Designing a minibinder against bis(5'-nucleosyl)-tetraphosphatase

The target is an asymmetrical bis(5'-nucleosyl)-tetraphosphatase from the Parcubacteria group of bacteria. The site spans several strands, the start of the chain and neighbouring helices and loops, mixing hydrophobic side chains with lysines and arginines.

Target sequence: MPSQISAGIVIFRRTKEGIKFLFLYHGRGYWNFPKGKIESRERSLETAFREVSEETGLRRRDLKILSGFKVYDRYFFVQGKDKISKLVIFFLAETNRSHIRVSHEHEGYAWFNFREIMKVLKHKNTQLILKKAYEYLKKTEGNNEKPKEEAQVKEAFPVEKMENPTA

Starting binder sequence: MKTFEELADELEELIEEFILNIDERSGEELLERFENLVSLFIELVERAGDDEDEADEIEEFFEVLIFIFEIIKIKFEEDKKR

Predicted complex (target, then binder):
């Protein structure tokens, strides 16, 4: 049985409207966190920083890791004849940078508050990871501010406006 | 005596090594390694205090161990089909 192990970062920033989370658009209504496969001799955090840099342009110095947060996404999927086991290690980081340079593999990006993104996420696994990040932020900072109800998606790529040619 | 943090780091490393080598190993070999993961996890639980972050981390590891056991069951089924 083939296996994959990846690492990524749930990235947030604090705004006047509250906490916003970074999501990358993969087409066909799929939003995800920046992540990628662990290469030989890498530990998961090194991979997470490298993949975030490649996919978003955010560098290690742009990110403040919250050291008390590490969660694991786990699932099986089928590719051709193979059932593949996958583990993804997610870290949590704050950034002050709102401008993202998306790699060509992604069709766009947006910053969502928790309620906005929960309405459009299709995968329960992605929802669960985000819920854990959101709950962690509420516990550790005493940060219980919810954004005011504004449809403030970054001007770049709201879900409803994206074409899905898929690369 | 290792701290909770040191045990957690060690367990994370062994989990990563486990996942990276699933395809190359038999169900029996994976089961031997799983026993080491469980032993280290038990030690981690014994070292935990009344810290909510430590409890959350234990729950994360427990869910990963459940996932690893499912992998081992599948590998034994694949081995039987050969």
């Amino acid at each position: 049985m083939p296996s994959q192990i990846s690492a990524g970062i749930v990235i947030f920033r604090r705004t006047k409207e509250g906490i916003k989370f970074l999501f990358l658009y993969h087409g066909r209504g799929y939003w995800n966190f920046p992540k990628g496969k662990i290469e030989s001799r890498e530990r998961s955090l090194e991979t997470a920083f490298r993949e975030v840099s490649e996919e978003t342009g955010l560098r290690r110095r742009d990110l403040k890791i919250l050291s008390g947060f590490k969660v694991y996404d786990r699932y099986f999927f089928v590719q051709g004849k193979d059932k593949i086991s996958k583990l993804v290690i997610f870290f949590l980081a704050e950034t002050n940078r709102s401008h993202i340079r998306v790699s060509h593999e992604h069709e766009g990006y947006a910053w969502f508050n928790f309620r906005e993104i929960m309405k459009v996420l299709k995968h329960k696994n992605t929802q669960l990871i985000l819920k854990k990040a959101y709950e962690y932020l509420k516990k550790t900072e005493g940060n219980n501010e919810k954004p005011k109800e504004e449809a403030q998606v970054k001007e770049a790529f709201p879900v409803e406006k994206m074409e899905n040619p898929t690369a | 005596m290792k701290t909770f943090e040191e045990l957690a780091d060690e367990l994370e490393e062994l989990i990563e090594e486990f996942i990276l080598n699933i395809d190359e190993r038999s169900g029996e070999e994976l089961l031997e390694r799983f026993e080491n993961l469980v032993s280290l996890f038990i030690e981690l639980v014994e070292r935990a205090g009344d810290d909510e972050d430590e409890a959350d981390e234990i729950e994360e590891f427990f869910e990963v161990l459940i996932f690893i056991f499912e992998i081992i069951k599948i590998k034994f089924e694949e081995d039987k089909k050969r």

The 82-residue binder meets the site with its first and third helices. Every structure and outcome here is computed, and none is measured. Each candidate mutates the baseline, meaning the best binder so far, and is compared with it.

The binder's E60, in helix 3, rests on the target's V71, hydrogen-bonds to the backbone of Y72 and forms a salt bridge with K132. Is E60R predicted to be good or bad for binding? Very bad. The candidate cannot be placed on the target with confidence. Arginine probably fails because it replaces a favourable charge pair with a positive charge beside the target's K132.

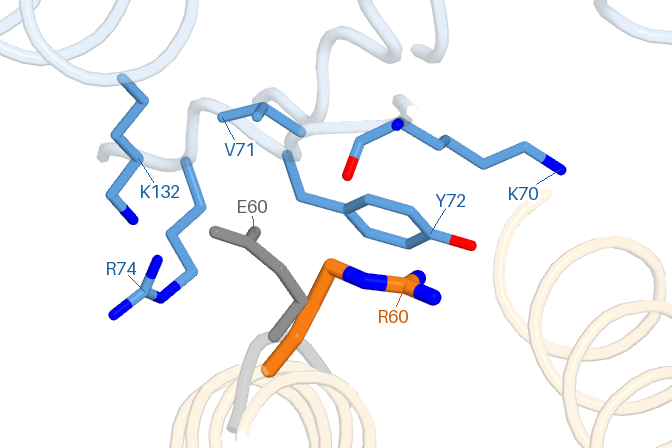
E60R near the target's V71, Y72 and K132, with the old side chain in gray, the new one in orange and target residues in blue. Each close-up shows one of several predicted models, with close polar atoms joined by dashes; some don't hold up in repeat predictions, and the text doesn't count them.

Further along helix 3, E70 lies against the target's F76. Which better describes the E70I candidate in the prediction: a stronger binder than the baseline, or a weaker one? A weaker one. Isoleucine still meets F76 but finds no new partner, and the binder's D23 loses touch with the target's P2. The contacts offer no clear reason for the decline.

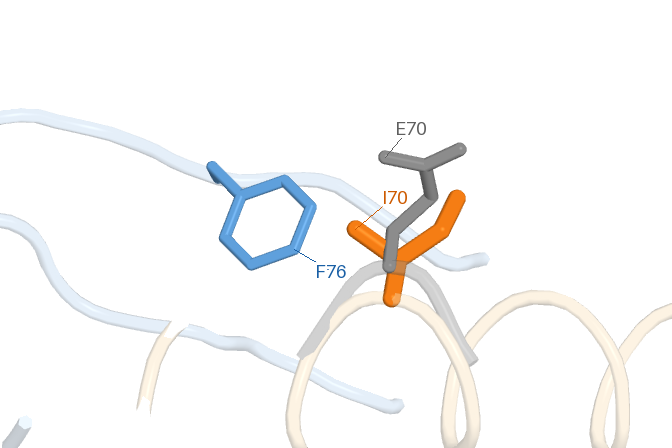
E70I beside the target's F76.

V64, also in helix 3, sits against the target's Y72. What does V64M do to the computed strength of the complex? It weakens it greatly. Methionine reaches the target's R74 and L87 as well as Y72. However, the binder's E60, while gaining a salt bridge to R74, loses its hold on V71 and the Y72 backbone, and the binder's D23 loses its hydrogen bond to M1. The longer side chain seems to crowd its neighbours out of position.

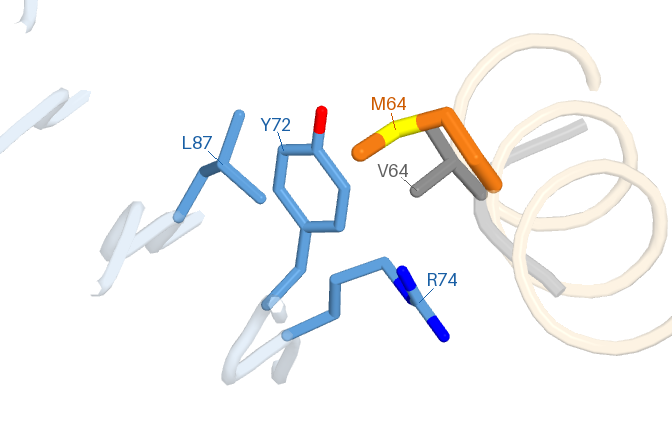
V64M with the target's Y72, R74 and L87.

The binder's E60 still links the target's V71, Y72 backbone and K132. Is E60V expected to be affinity-enhancing or affinity-reducing? It is expected to be strongly reducing, and no reliable bound arrangement emerges. Valine brings no positive charge, so repulsion alone cannot explain the trouble at this position. Losing the carboxylate is the likelier common cause.

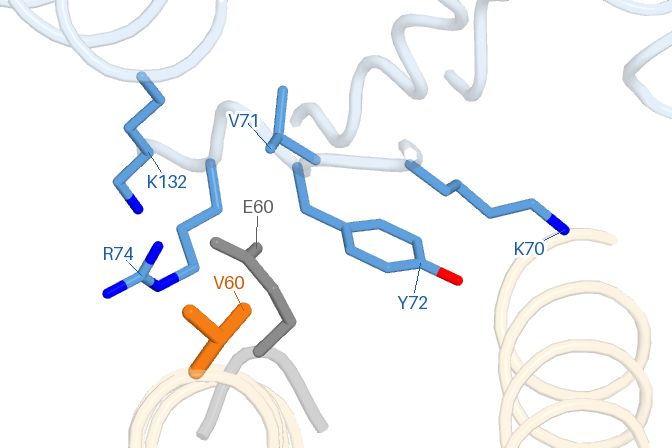
E60V near the target's V71, Y72 and K132.

The binder's S39, in helix 2, has no lasting contact with the target. Is S39E good or bad for predicted binding? Neither. The glutamate also stays clear of the target, which presumably explains why it matters so little. The baseline remains the starting design.

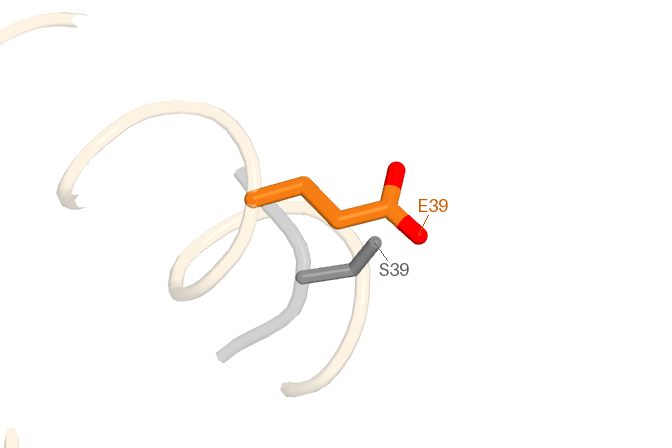
S39E, with no target residue near enough to be drawn.

In helix 1, I19 touches the target's L87 and makes a backbone hydrogen bond to S3. Is the I19F candidate modelled as a stronger binder than the baseline, or a weaker one? A stronger one. Phenylalanine keeps both interactions and also reaches the target's I5. The ring probably covers this hydrophobic patch more fully, outweighing the binder's loss of contact between its D23 and the target's M1. I19F joins the baseline.

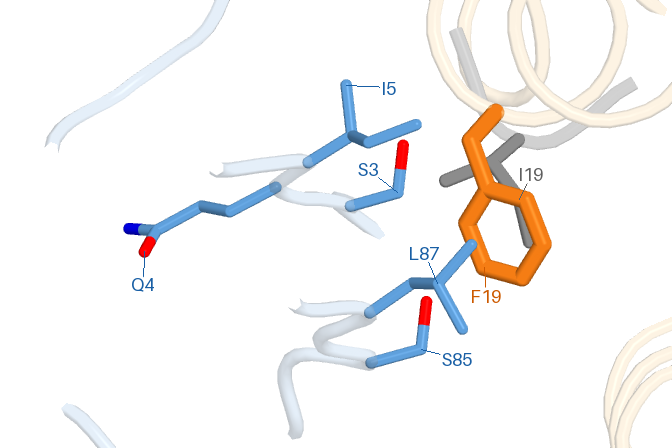
I19F among the target's S3, I5 and L87.

Next door, the binder's L20 leans on the target's I5. What is L20H predicted to do to the strength of the complex? Nothing notable. Histidine touches both I5 and I38 of the target, and the binder's D23 regains its contacts with M1. Those additions may simply offset the cost of a more polar side chain on a greasy surface. The mutation is not kept.

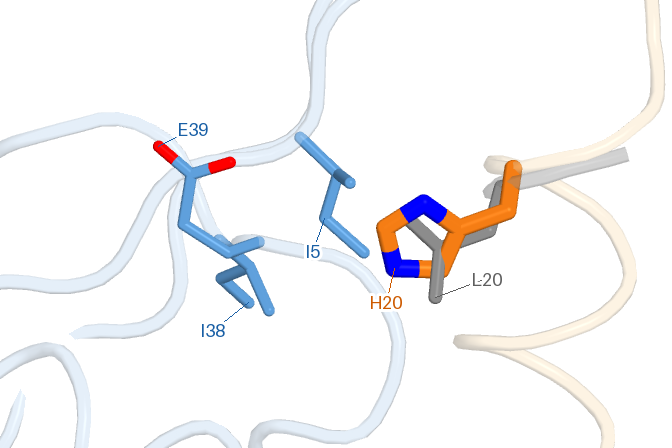
L20H beside the target's I5, I38 and E39.

E52, in helix 3, only grazes the target's K139. Should E52D be expected to enhance affinity or reduce it? It is expected to do neither. The shorter aspartate has no regular partner on the target, but there was apparently little to lose. The baseline keeps E52.

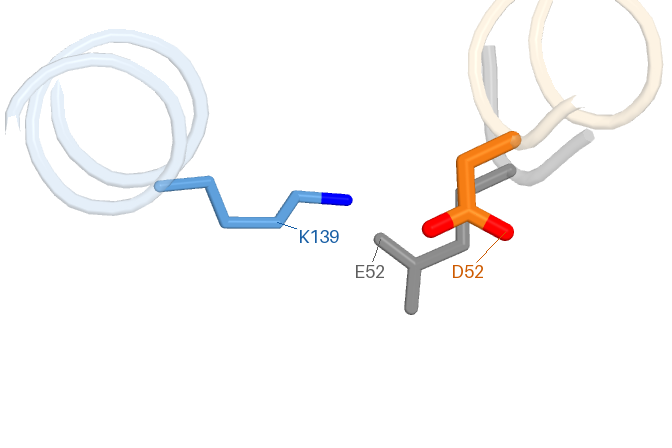
E52D near the target's K139.

Back at the binder's E60, the glutamate engages the target's V71, Y72 backbone and K132. Is E60I good or bad for computed binding? Bad. Isoleucine lies against V71 and Y72 but can make neither the hydrogen bond nor the salt bridge. The binder's E63 takes over the pairing with K132, while its F67 slips off the target's S85. Hydrophobic contact appears to be a poor substitute for the glutamate's polar interactions.

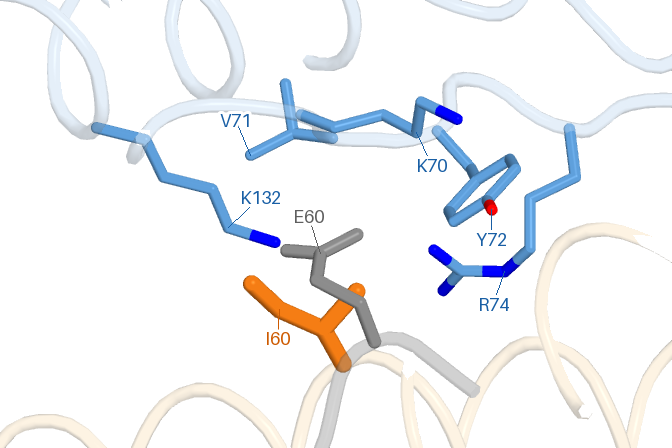
E60I with the target's V71, Y72 and K132.

The binder's E57, in helix 3, makes no consistent contact with the target. Does the E57L candidate come out as a stronger predicted binder than the baseline, or a weaker one? A stronger one. Leucine just brushes the target's K70, and the binder's D53 now settles against the target's G68. Such light contacts hardly explain the gain, though leucine, which favours helices, may steady this stretch. E57L is carried forward alongside I19F.

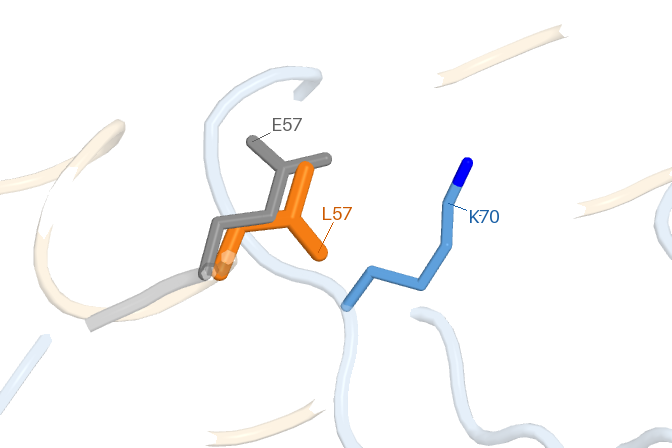
E57L near the target's K70.

In helix 1, E12 lies along the target's K70 and forms a salt bridge with it, while in helix 3, E63 rests on the target's R74. What do E12K and E63S together do to the modelled strength of the complex? They weaken it severely, leaving no trustworthy docked structure. Lysine would face another positive charge at K70, and serine removes an acid beside R74. Either could be responsible, since neither is tested alone.

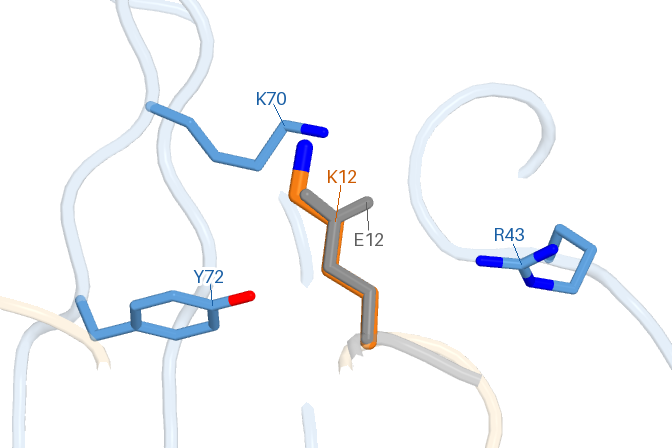
E12K, laid onto the baseline's pose, near the target's R43, K70 and Y72.

The baseline's E12 pairs with the target's K70, and its E70 now only skims the target's F76. Is E12D with E70M expected to be affinity-enhancing or affinity-reducing? It is expected to be reducing. Aspartate keeps the K70 salt bridge and adds a hydrogen bond to the target's Y72, and methionine sits against F76, but the binder's E13 loses its salt bridge to R43. The shorter acid might shift helix 1, or position 70 might dislike hydrophobic residues, as E70I suggests. The two effects cannot be separated.

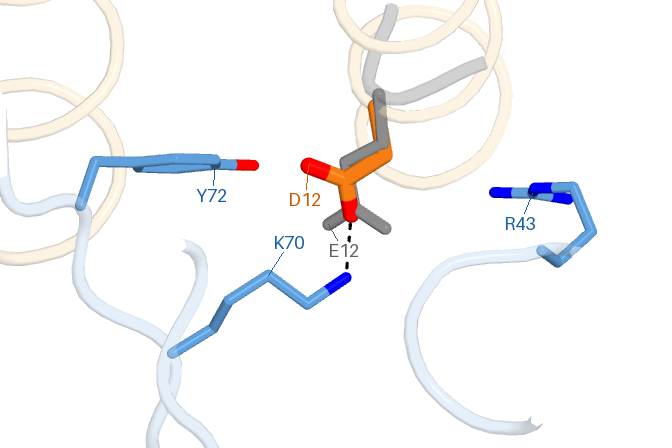
E12D with the target's R43, K70 and Y72.

The binder's E13 touches the target's R43 and forms a salt bridge with it, and the binder's V64 sits on Y72. Is E13Q with V64Y predicted to be good or bad for binding? Very bad, and where the candidate would sit becomes uncertain. Glutamine gives up the charge pair, while tyrosine adds bulk where methionine already seemed too large. Both are plausible causes.

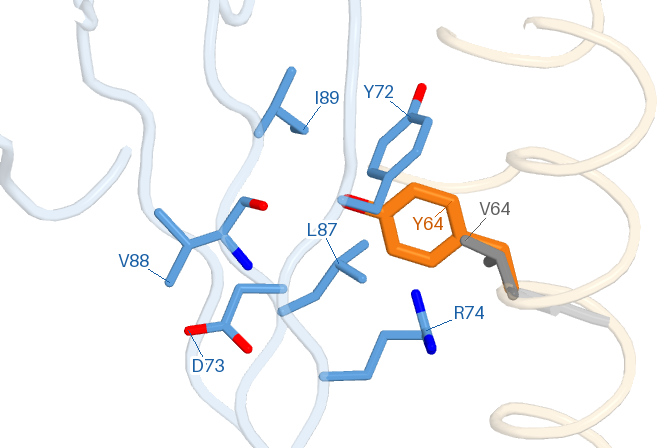
V64Y, laid onto the baseline's pose, near the target's Y72, R74, L87 and I89.

The binder's L57 makes only glancing contact with the target's K70. Is the L57I candidate computed to be a stronger binder than the baseline, or a weaker one? A weaker one. Isoleucine has no stable contact with the target, and the binder's D53 leaves G68, although its D23 gains a hydrogen bond to the target's S3 backbone. Isoleucine branches close to the backbone and suits helices less well, so leucine's advantage may lie in shape rather than greasiness.

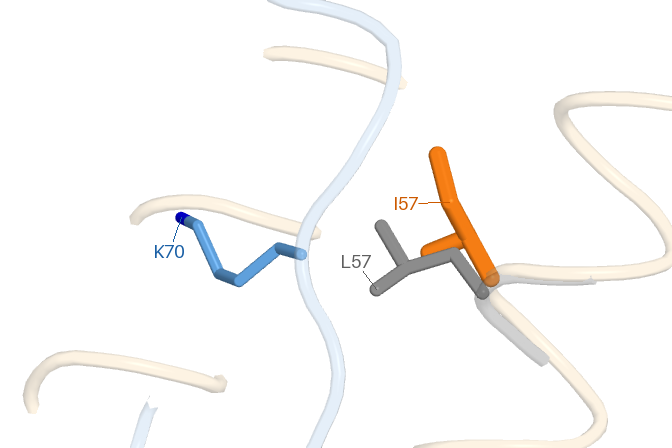
L57I near the target's K70.

V64 still rests on the target's Y72, in a baseline that now carries I19F and E57L. What does V64M do to the predicted strength of this complex? It again weakens it greatly. Methionine reaches the target's Y72, R74 and L87 as before, but the losses now fall on helix 1: the binder's E12 and E13 stop lying against K70 and R43, respectively, and its E16 loses the salt bridge to R43. A new hydrogen bond from the binder's D23 to the S3 backbone does not compensate. Extra bulk here probably disturbs how both helices sit.

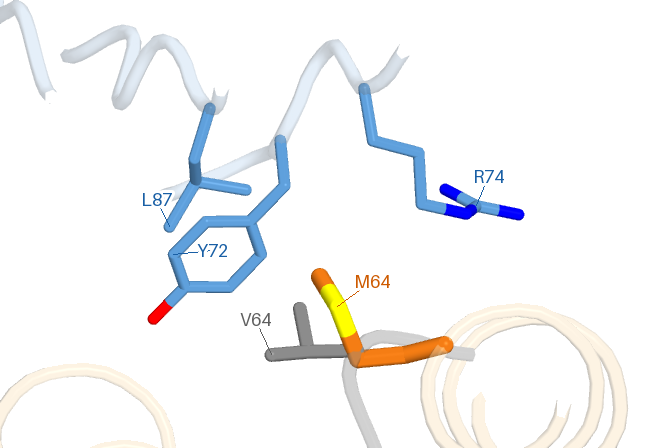
V64M among the target's Y72, R74 and L87.

In helix 1, E16 touches the target's I5, S44 and I89, hydrogen-bonds to S44 and forms a salt bridge with R43, while D23 barely reaches the target's M1 and P2. Is E16I with D23E expected to enhance affinity or reduce it? It is expected to enhance it. The binder's I16 nestles among the target's I5, I38 and I89, and its E23 rests on P2. The binder's E12 gains contact with I89 and hydrogen bonds to S44 and Y72, though its E13 no longer lies against R43. A cluster of isoleucines plausibly prefers a hydrophobic partner to an acid, but neither mutation can take the credit alone. Both are kept.

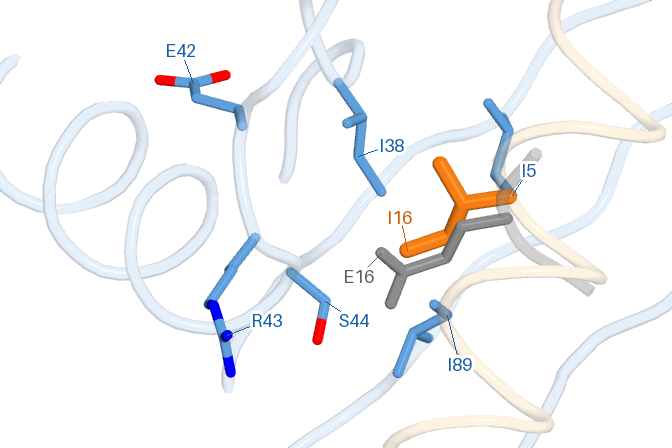
E16I with the target's I5, I38, R43, S44 and I89.

The best design overall carries E16I, I19F, D23E and E57L. It is predicted to bind far better than the starting design, and its interface is modelled with confidence.

Final binder sequence: MKTFEELADELEELIIEFFLNIEERSGEELLERFENLVSLFIELVERAGDDEDEADLIEEFFEVLIFIFEIIKIKFEEDKKR

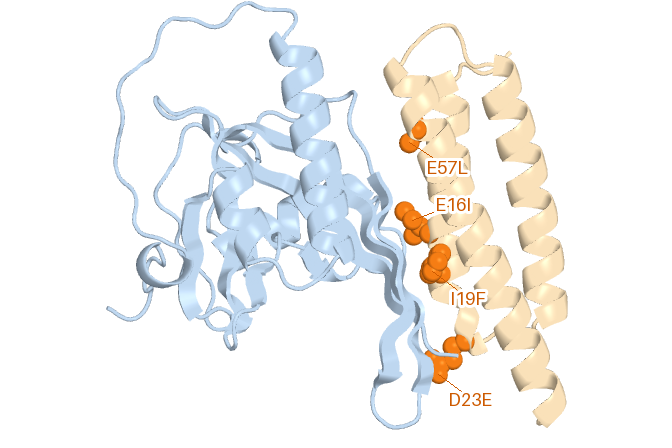
The final complex, with the target in pale blue, the binder in pale orange and the side chains that differ from the start as orange spheres.

The predictions favour a binder with a hydrophobic centre flanked by acids. On helix 1, isoleucine at 16, introduced together with glutamate at 23, and phenylalanine at 19 cover the target's I5, I38, L87 and I89. On helix 3, they favour a compact valine at 64 against the target's Y72 and leucine at 57. The binder's F67, I71 and I74 carry the interface around the target's F76, though no alternatives are tested there.

Among the acids, the clearest preference is glutamate at binder position 60, facing the target's Y72 backbone and K132. The binder's E12 pairs with K70, and its E52 and D56 with K139, while positions 20, 39 and 52 tolerate the substitutions tried. The predictions argue against replacing E60, enlarging V64, putting isoleucine at 57 or 70 and, less certainly, stripping acids that face the target's K70, R43 or R74. Added contacts are not enough if they come at the expense of those already holding the helices in place.